# Mutating an antibody Fv against Thermosipho MoaD

The target is MoaD from Thermosipho, the small sulfur-carrier subunit of molybdopterin synthase.

Target sequence: MKVNFIGGIRYLIGIKELEVNFGNLDDIFKEISKKIGKTLNFIIDKENNKTFVVLKENGKELRFSVVIHNNGENILKKEQLEDGDLSIIMPVGGG

Starting Fv: VH: QVQLVQSGAEVKKPGASVKVSCKAFGYTFTNYDIHWVRQAPGQGLEWVGNIDTDDGLTNYAQKFQGRVTMTRDTSISTAYMELSRLRSDDTAVYYCARLGGTYGRFDIWGQGTMVTVSS VL: DIQMTQSPSSVSASVGDRVTIACRASMSVQLSLNWYQQRPGKAPQLLIYAAAVLQSGVPSRFSGSGSGTDFTLTINSLQPEDFATYYCQQLYSDPSTFGGGTKLEIK

Structure prediction before any mutation:
């Protein structure tokens, strides 16, 4: 499975893409964390239709709003991930 | 000691090109992108572009697209910025800066290279 | 492009004063907002990253706050070495952009 990092998230985590074993989001984020040398977590807020990635720095939790697509579809609209591509996108534009 | 050391000042005529170097010391050069920022006299900071020092891929601000080329030589831990078809409004101090590992910040800056374009 | 607007463009203050500098983005940059100090004739130096995280070696009198579009740099007890120009920067989207700067002058 190919993970793509689109927009400012590339500067945040220091990589553009990563090949990982297909699995659930927890396993994928463990592989990303191993590559970048620090823990990258995620939060799914289905009630507010929002997804976040989370980092810690100096004891502070840094939370960034993202959109995650699997094979071009928003993961919030899917029941499960499919093998293929995963894109983690920092959106640009309006509020 | 972690530092970036840039090449010396340049005086150029309009229409010429300039190539500024930025040599890294005290860290693994290919682990960090290099960004280029310029500052015209008495003015603010302007981002020019960046280079991924590992794979050599670049991104340029639209205003410099077609006139700027960023390269690197990993064997000597050095990044380069070349600006062509120079105009008088390209007169500025040109800085290189390292993108700190994660968290999107320029944690180390070169000393700057003054480029003066005058007829 | 994301436009960064700093205010004020300059401020005159005395040693010991509290100074606040504002930075506004034309669209959300979330927490991807950095602050730099630049002394005359010197390269910029990083003060704060991720809106509020103090860079190693920076005195605790500097602090940052905000998220999204509105950000603030605060200096709580101005020292003689703090008279410089301050820039905010978004590194959320290409091209990265800087505010116009705030010159802090001794009164």

The site centres on MoaD's helical Tyr11 and Leu12 and a neighbouring strand surface bearing Leu55, Leu62 and Phe64. Around this hydrophobic patch lie the target's charged Arg10, Lys16, Lys38 and Glu57, and its C-terminal tail.

All structures and binding outcomes here are computational estimates, with nothing measured. Numbering runs sequentially along each chain, without an antibody scheme. Binder residues are marked VH or VL, and each mutant is built on and compared with the current lead, initially the starting Fv.

## VL Leu91His

VL Leu91, in CDR-L3, rests against target Tyr11. For the histidine mutant, predicted binding is far worse, and the starting Fv remains the lead. No reliable pose emerges, so there are no new contacts to read. A polar imidazole is plausibly a poor substitute for a nonpolar surface beside that ring.

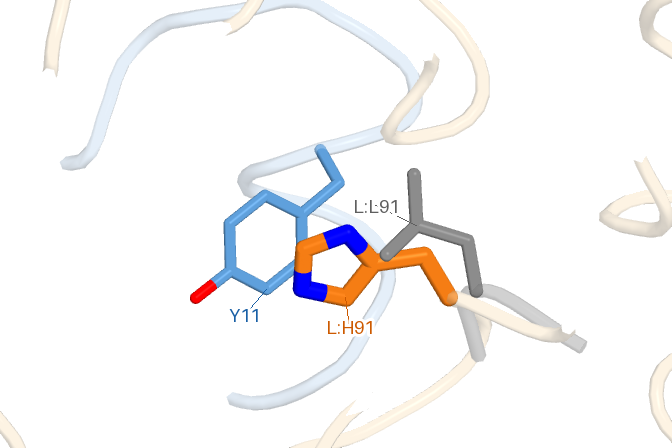
VL Leu91His beside target Tyr11, with the old side chain gray, the new one orange and the target blue. These views use one predicted model apiece and draw its polar contacts as dashes; some don't hold up in repeat predictions, and the text doesn't count them.

## VL Gln30Thr

In CDR-L1, VL Gln30 lies against target Phe64 and Ser65 and hydrogen-bonds to the Ser65 backbone. Modelled binding after the change to threonine is sharply reduced, and the mutation is dropped. The complex cannot be placed with confidence. Threonine can make hydrogen bonds, but is probably too short to reach this one.

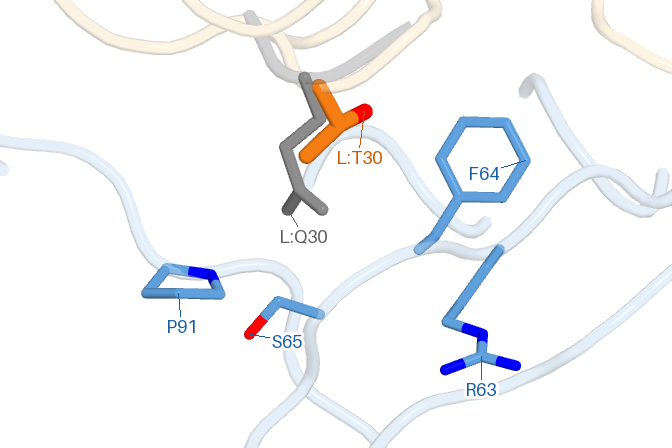
VL Gln30Thr laid onto the lead's pose, with target Arg63, Phe64, Ser65 and Pro91.

## VH Asp52Ile

VH Asp52, in CDR-H2, forms a salt bridge with target Lys16. All told, the isoleucine mutant is expected to bind about as well, so the lead stays. Isoleucine packs against target Arg10, while the bridge and the hydrogen bond from VH Asn50 to target Tyr11 disappear. The bridge may be dispensable because VH Asp55 also pairs with that lysine.

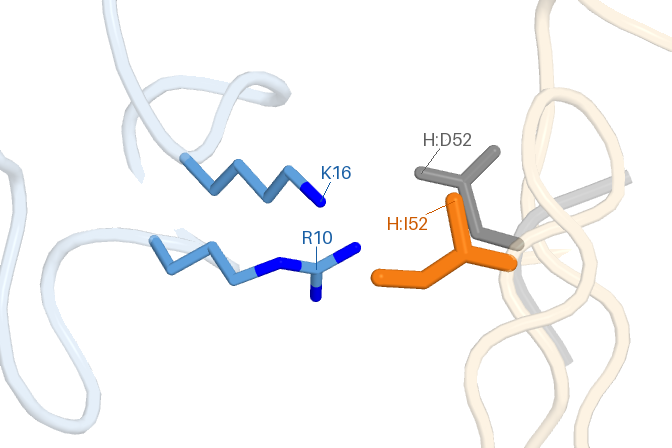
VH Asp52Ile with target Arg10 and Lys16.

## VL Leu31Tyr/Val53Ile

VL Leu31 in CDR-L1 covers target Leu62 and Phe64, and VL Val53 in CDR-L2 touches target Asn58. The double mutation appears to boost predicted binding and becomes the current lead. The tyrosine keeps the same partners, while the isoleucine meets target Lys60 instead. Either larger side chain could bury more surface, but their contributions cannot be separated.

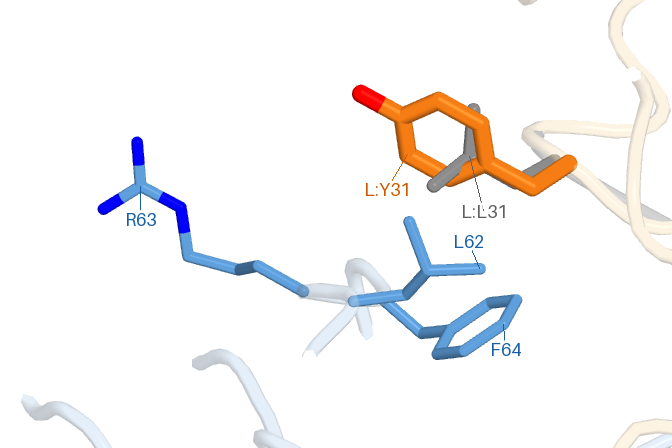
VL Leu31Tyr with target Leu62, Arg63 and Phe64.

## VH Tyr103Leu/VL Gln30Lys

In the current lead, VH Tyr103 of CDR-H3 contacts target Leu12, Leu55, Glu57, Leu62 and Phe64, and hydrogen-bonds to the target backbone at Leu55 and Lys60. VL Gln30 still holds the backbone of target Ser65. For this mutant, computed binding is much worse, and neither change is kept. There is no trustworthy pose to inspect. The earlier threonine result makes loss of the glutamine a suspect, though this pair cannot settle it.

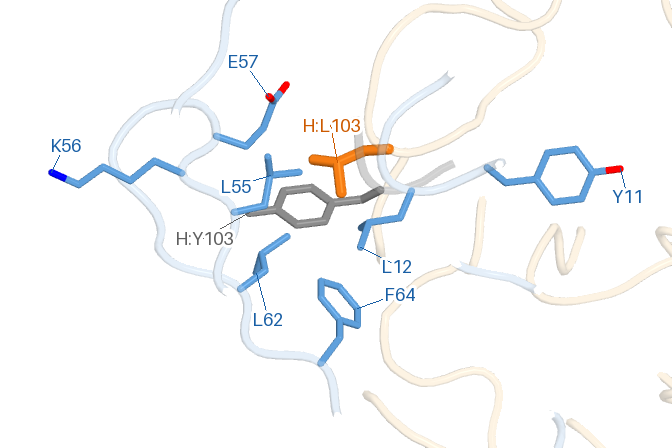
VH Tyr103Leu among target residues including Leu12, Leu55, Glu57, Leu62 and Phe64.

## VH Tyr103Asp/VL Tyr92Met

VH Tyr103 sits on the hydrophobic patch. VL Tyr92, in CDR-L3, touches target Met90 and hydrogen-bonds to the target backbone at Gly8 and Pro91. Predicted binding after both substitutions is reduced, leaving the lead unchanged.

The aspartate finds no stable partner, and the methionine keeps the target Gly8 and Met90 contacts but loses the Pro91 bond. The pose shifts, bringing VH Asp33 to target Arg10 and Tyr11 while VH Leu99 and Thr102 lose packing. A carboxylate likely suits the leucine-rich surface poorly, although either mutation may contribute.

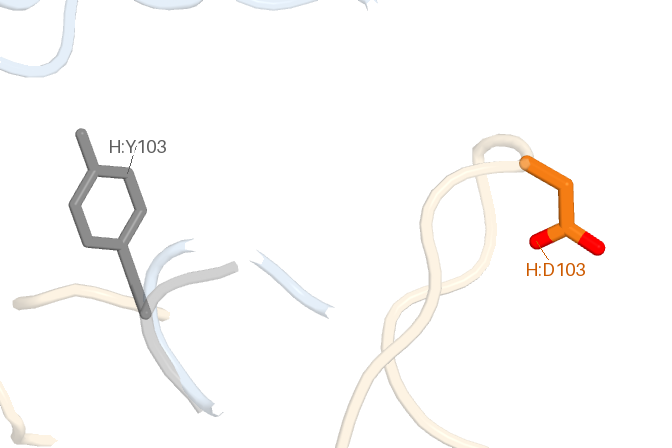
VH Tyr103Asp, with the old binder laid onto the new pose and no target residue close enough to draw.

## VH Asp52Ser/VL Ala50Pro

VH Asp52 pairs with target Lys16, while VL Ala50 in CDR-L2 only grazes target Leu62. Together the mutations appear to compromise modelled binding severely and are set aside. Serine makes no lasting contact, proline still just brushes the leucine, and VL Ala51 gains contacts with target Lys60 and Leu62. These changes hardly explain so large a drop. Since VH position 52 tolerated isoleucine, backbone strain from proline is a reasonable guess.

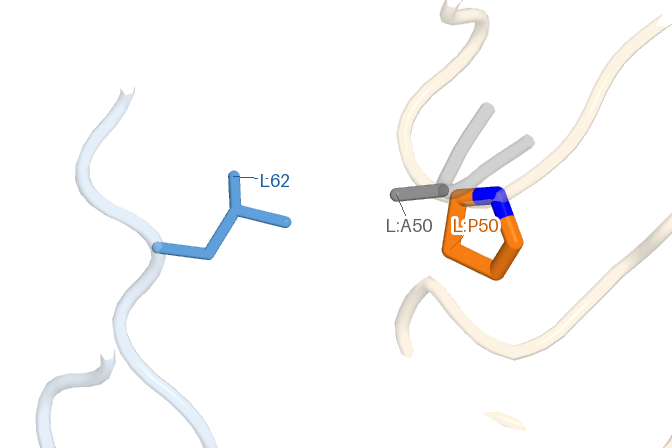
VL Ala50Pro beside target Leu62.

## VH Gly101Asn/VL Tyr31Leu

VH Gly101, in CDR-H3, makes only glancing contact with target Tyr11, Leu12 and Lys38. VL Tyr31, here reverting to leucine, lies on target Leu62 and Phe64. Overall, this mutant is predicted to bind more strongly and becomes the current lead, retaining VL Ile53.

The asparagine skims target Ile13 and Gly14, and the leucine keeps the tyrosine's partners. VL Tyr49 regains target Glu57, VH Thr102 leaves target Leu55 and Glu57, and VH Tyr103 trades a backbone hydrogen bond at target Leu55 for one at Lys56. Replacing a flexible glycine may resettle CDR-H3, but the reversion could also matter.

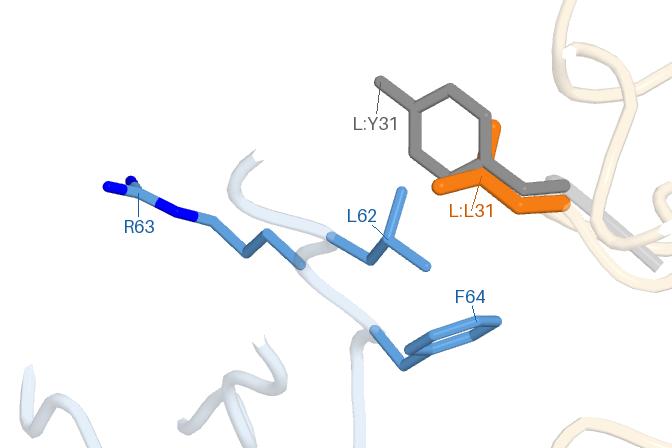
VL Tyr31Leu with target Leu62, Arg63 and Phe64.

## VH Thr102Leu/VL Gln30Ile

VH Thr102 in CDR-H3 leans on target Lys38, and VL Gln30 retains its contacts with target Phe64 and Ser65. For this pair, predicted binding is far worse, so the lead stands. No dependable pose is found. Isoleucine cannot supply glutamine's side-chain hydrogen bond, which fits the other replacements at VL position 30, though the leucine may carry its own cost.

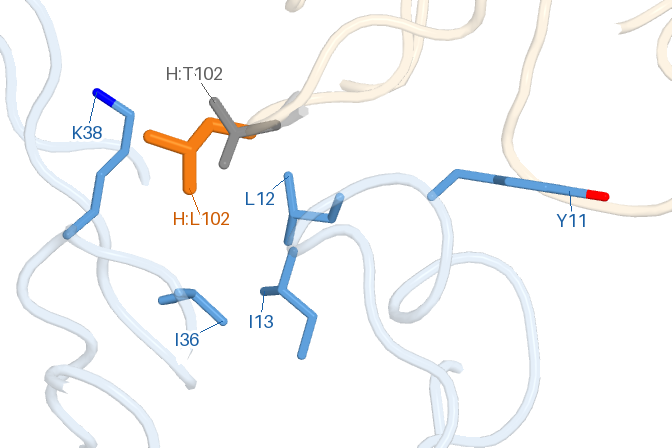
VH Thr102Leu laid onto the lead's pose, with target Tyr11, Leu12, Ile13, Ile36 and Lys38.

## VH Tyr103Ile

VH Tyr103 now touches target Leu12, Lys38, Leu55, Glu57 and Leu62. Its main chain bonds to that of target Leu12, and its hydroxyl to the backbone of target Lys56. Computed binding after the switch to isoleucine is improved, making this the current lead.

Isoleucine preserves the main-chain bond and the packing on target Leu55, Glu57 and Leu62. Nearby, VL Ala50 settles onto target Leu62, and VL Ile53 moves from target Lys60 to Asn58. A compact aliphatic group seems to fit this patch well enough to make the hydroxyl unnecessary.

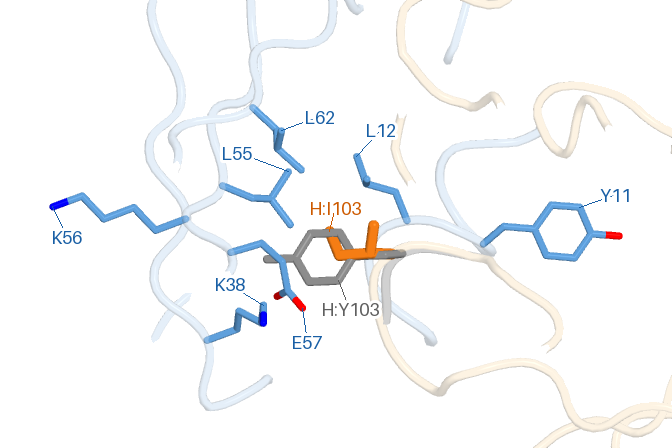
VH Tyr103Ile among target residues including Leu12, Leu55, Lys56, Glu57 and Leu62.

## VH Thr102Ile

Next door, VH Thr102 packs only against target Lys38. Isoleucine appears to strengthen predicted binding and is carried into the lead. It keeps that contact and adds target Ile13 and Ile36, while VH Asn101 gains a main-chain hydrogen bond with target Gly14. The likely advantage is that isoleucine retains threonine's beta branch while offering a larger, wholly nonpolar surface to two helical isoleucines.

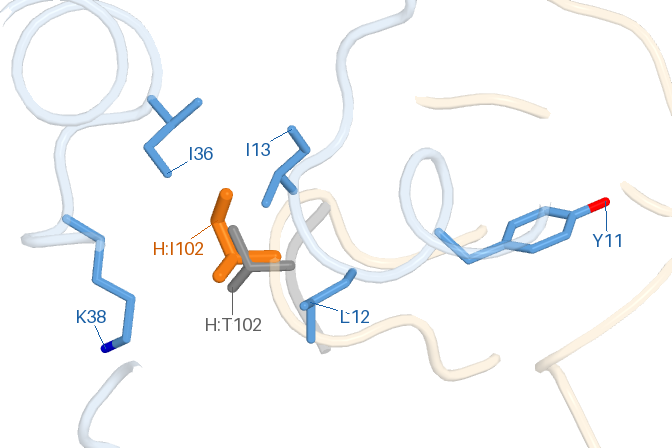
VH Thr102Ile with target Tyr11, Leu12, Ile13, Ile36 and Lys38.

## VH Ile102Val

VH Ile102 spans target Ile13, Ile36 and Lys38, and valine trims it by one carbon. On balance, the mutant is expected to bind about the same, and the lead keeps isoleucine. Valine holds target Ile36 and Lys38 but gives up Ile13. The VH Asn101 bond to target Gly14 also goes, as does VL Ile53 packing on target Leu62. A branched hydrophobe apparently suffices without these extras.

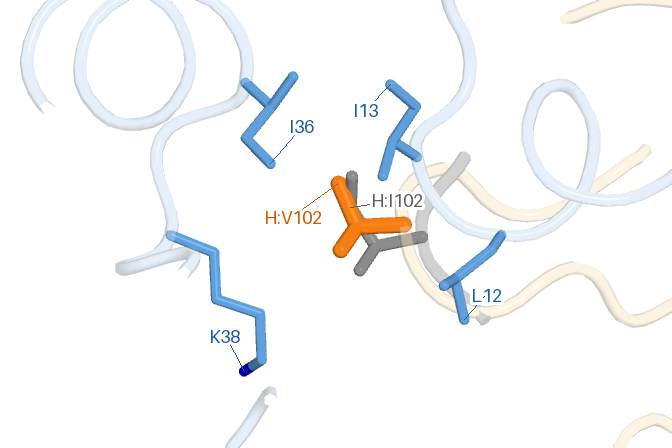
VH Ile102Val with target Leu12, Ile13, Ile36 and Lys38.

## VH His35Tyr/Ile102Glu

VH His35, in CDR-H1, flanks target Tyr11, while VH Ile102 lies against target Ile13, Ile36 and Lys38. For the double mutant, modelled binding is much worse, and it is discarded.

The tyrosine hydrogen-bonds to target Tyr11, but the glutamate ends up near target Glu57. VH Ile103 loses its bond to target Leu12 and its packing on Leu62, and the VH Asp55 salt bridge breaks. Charge repulsion plausibly dislodges CDR-H3, though crowding by the tyrosine cannot be excluded.

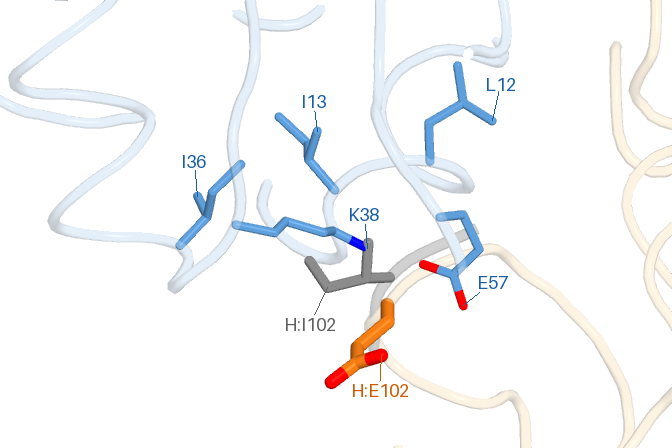
VH Ile102Glu with target Leu12, Ile13, Ile36, Lys38 and Glu57.

## VL Asp94Phe

VL Asp94, in CDR-L3, both touches and hydrogen-bonds to target Tyr11. Predicted binding with phenylalanine is reduced, so the aspartate stays. The new ring makes no persistent contact, and VH His35 also loses its hold on target Tyr11. This position probably needs a small polar partner for the tyrosine hydroxyl.

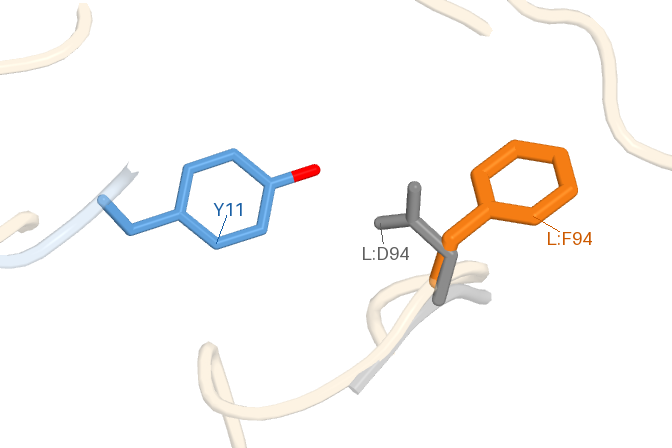
VL Asp94Phe with target Tyr11.

## VH Gly104Ala/VL Leu91Phe

Both residues meet target Tyr11, VH Gly104 of CDR-H3 through a main-chain hydrogen bond and VL Leu91 through packing. The pair appears neutral for computed binding and is not adopted.

Alanine keeps the bond, and both new side chains pack against the tyrosine. VL Tyr49 gains a hydrogen bond to target Asn58, but the VH His35 contact and both salt bridges to target Lys16 are lost, so gains and losses may cancel. Tolerance of phenylalanine, at least in this pairing, suggests that histidine's problem at VL position 91 is polarity more than bulk.

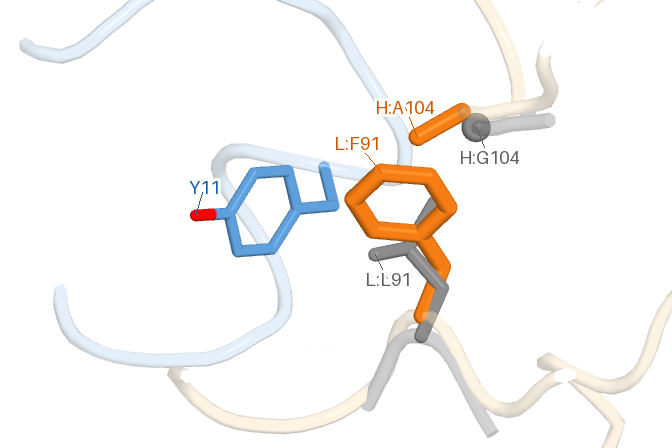
VH Gly104Ala/VL Leu91Phe around target Tyr11.

## VH Ile103Leu

VH Ile103 packs against target Leu12, Leu55, Glu57 and Leu62 and shares a main-chain bond with the first of these. All told, the leucine mutant is predicted to bind comparably, and the lead is unchanged. Leucine keeps the bond and the strand contacts, exchanging packing on target Leu12 for Phe64. VH Asn50 regains its bond to target Tyr11, while VL Ala50 loses its packing on target Leu62.

Either aliphatic isomer seems to serve. That points further toward the lysine as the liability in VH Tyr103Leu/VL Gln30Lys, although the background differs.

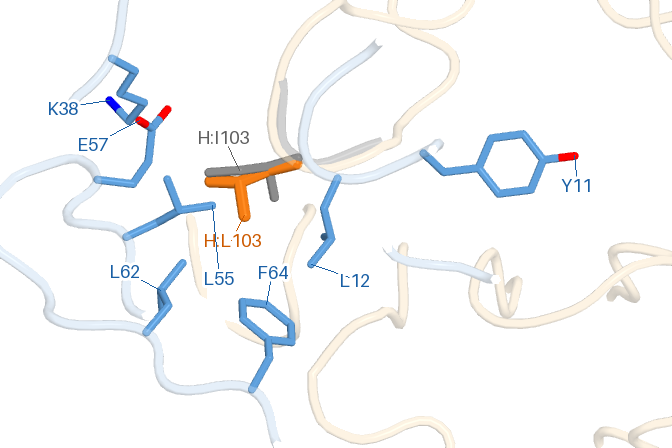
VH Ile103Leu among target residues including Leu12, Leu55, Glu57, Leu62 and Phe64.

## The final lead and what MoaD asks of a binder

The highest-ranked design is VH Gly101Asn/Thr102Ile/Tyr103Ile with VL Val53Ile. It has a confidently modelled interface and is predicted to bind far better than the starting Fv.

Final sequence: VH: QVQLVQSGAEVKKPGASVKVSCKAFGYTFTNYDIHWVRQAPGQGLEWVGNIDTDDGLTNYAQKFQGRVTMTRDTSISTAYMELSRLRSDDTAVYYCARLGNIIGRFDIWGQGTMVTVSS VL: DIQMTQSPSSVSASVGDRVTIACRASMSVQLSLNWYQQRPGKAPQLLIYAAAILQSGVPSRFSGSGSGTDFTLTINSLQPEDFATYYCQQLYSDPSTFGGGTKLEIK

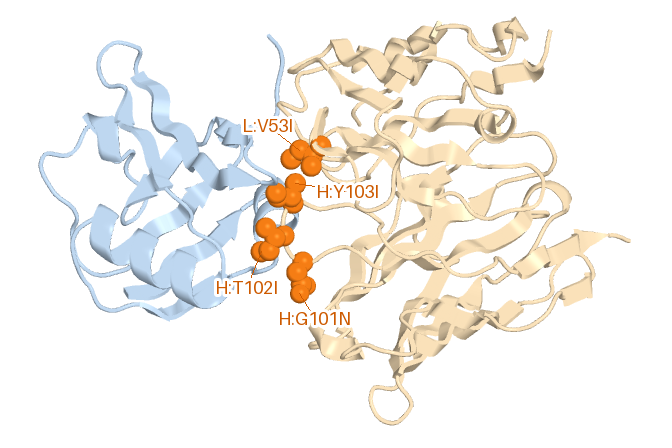
The final complex, with MoaD pale blue, the Fv pale orange and side chains that differ from the start as orange spheres.

The predictions favor a CDR-H3 that hydrogen-bonds through its main chain to target Tyr11 and Leu12 and presents aliphatic side chains beside them. Isoleucine or valine suits VH position 102, against target Ile36 and Lys38, and isoleucine or leucine suits VH position 103, over target Leu55 and Leu62. VH Asn101 and VL Ile53 belong to the best design, but neither is tested alone.

Around target Tyr11, the favored arrangement is a nonpolar residue at VL position 91 and a hydrogen-bonding aspartate at VL position 94. VL Gln30 is worth keeping for its reach to the target Ser65 backbone, since every mutant lacking it ranks far lower. The VH Asp52 salt bridge looks more negotiable.

The predictions argue against histidine at VL position 91 and phenylalanine at VL position 94. With less certainty, because the evidence comes from paired mutations, they also discourage proline at VL position 50 and acidic residues at VH positions 102 and 103, where the target offers a largely hydrophobic surface bordered by its own Glu57.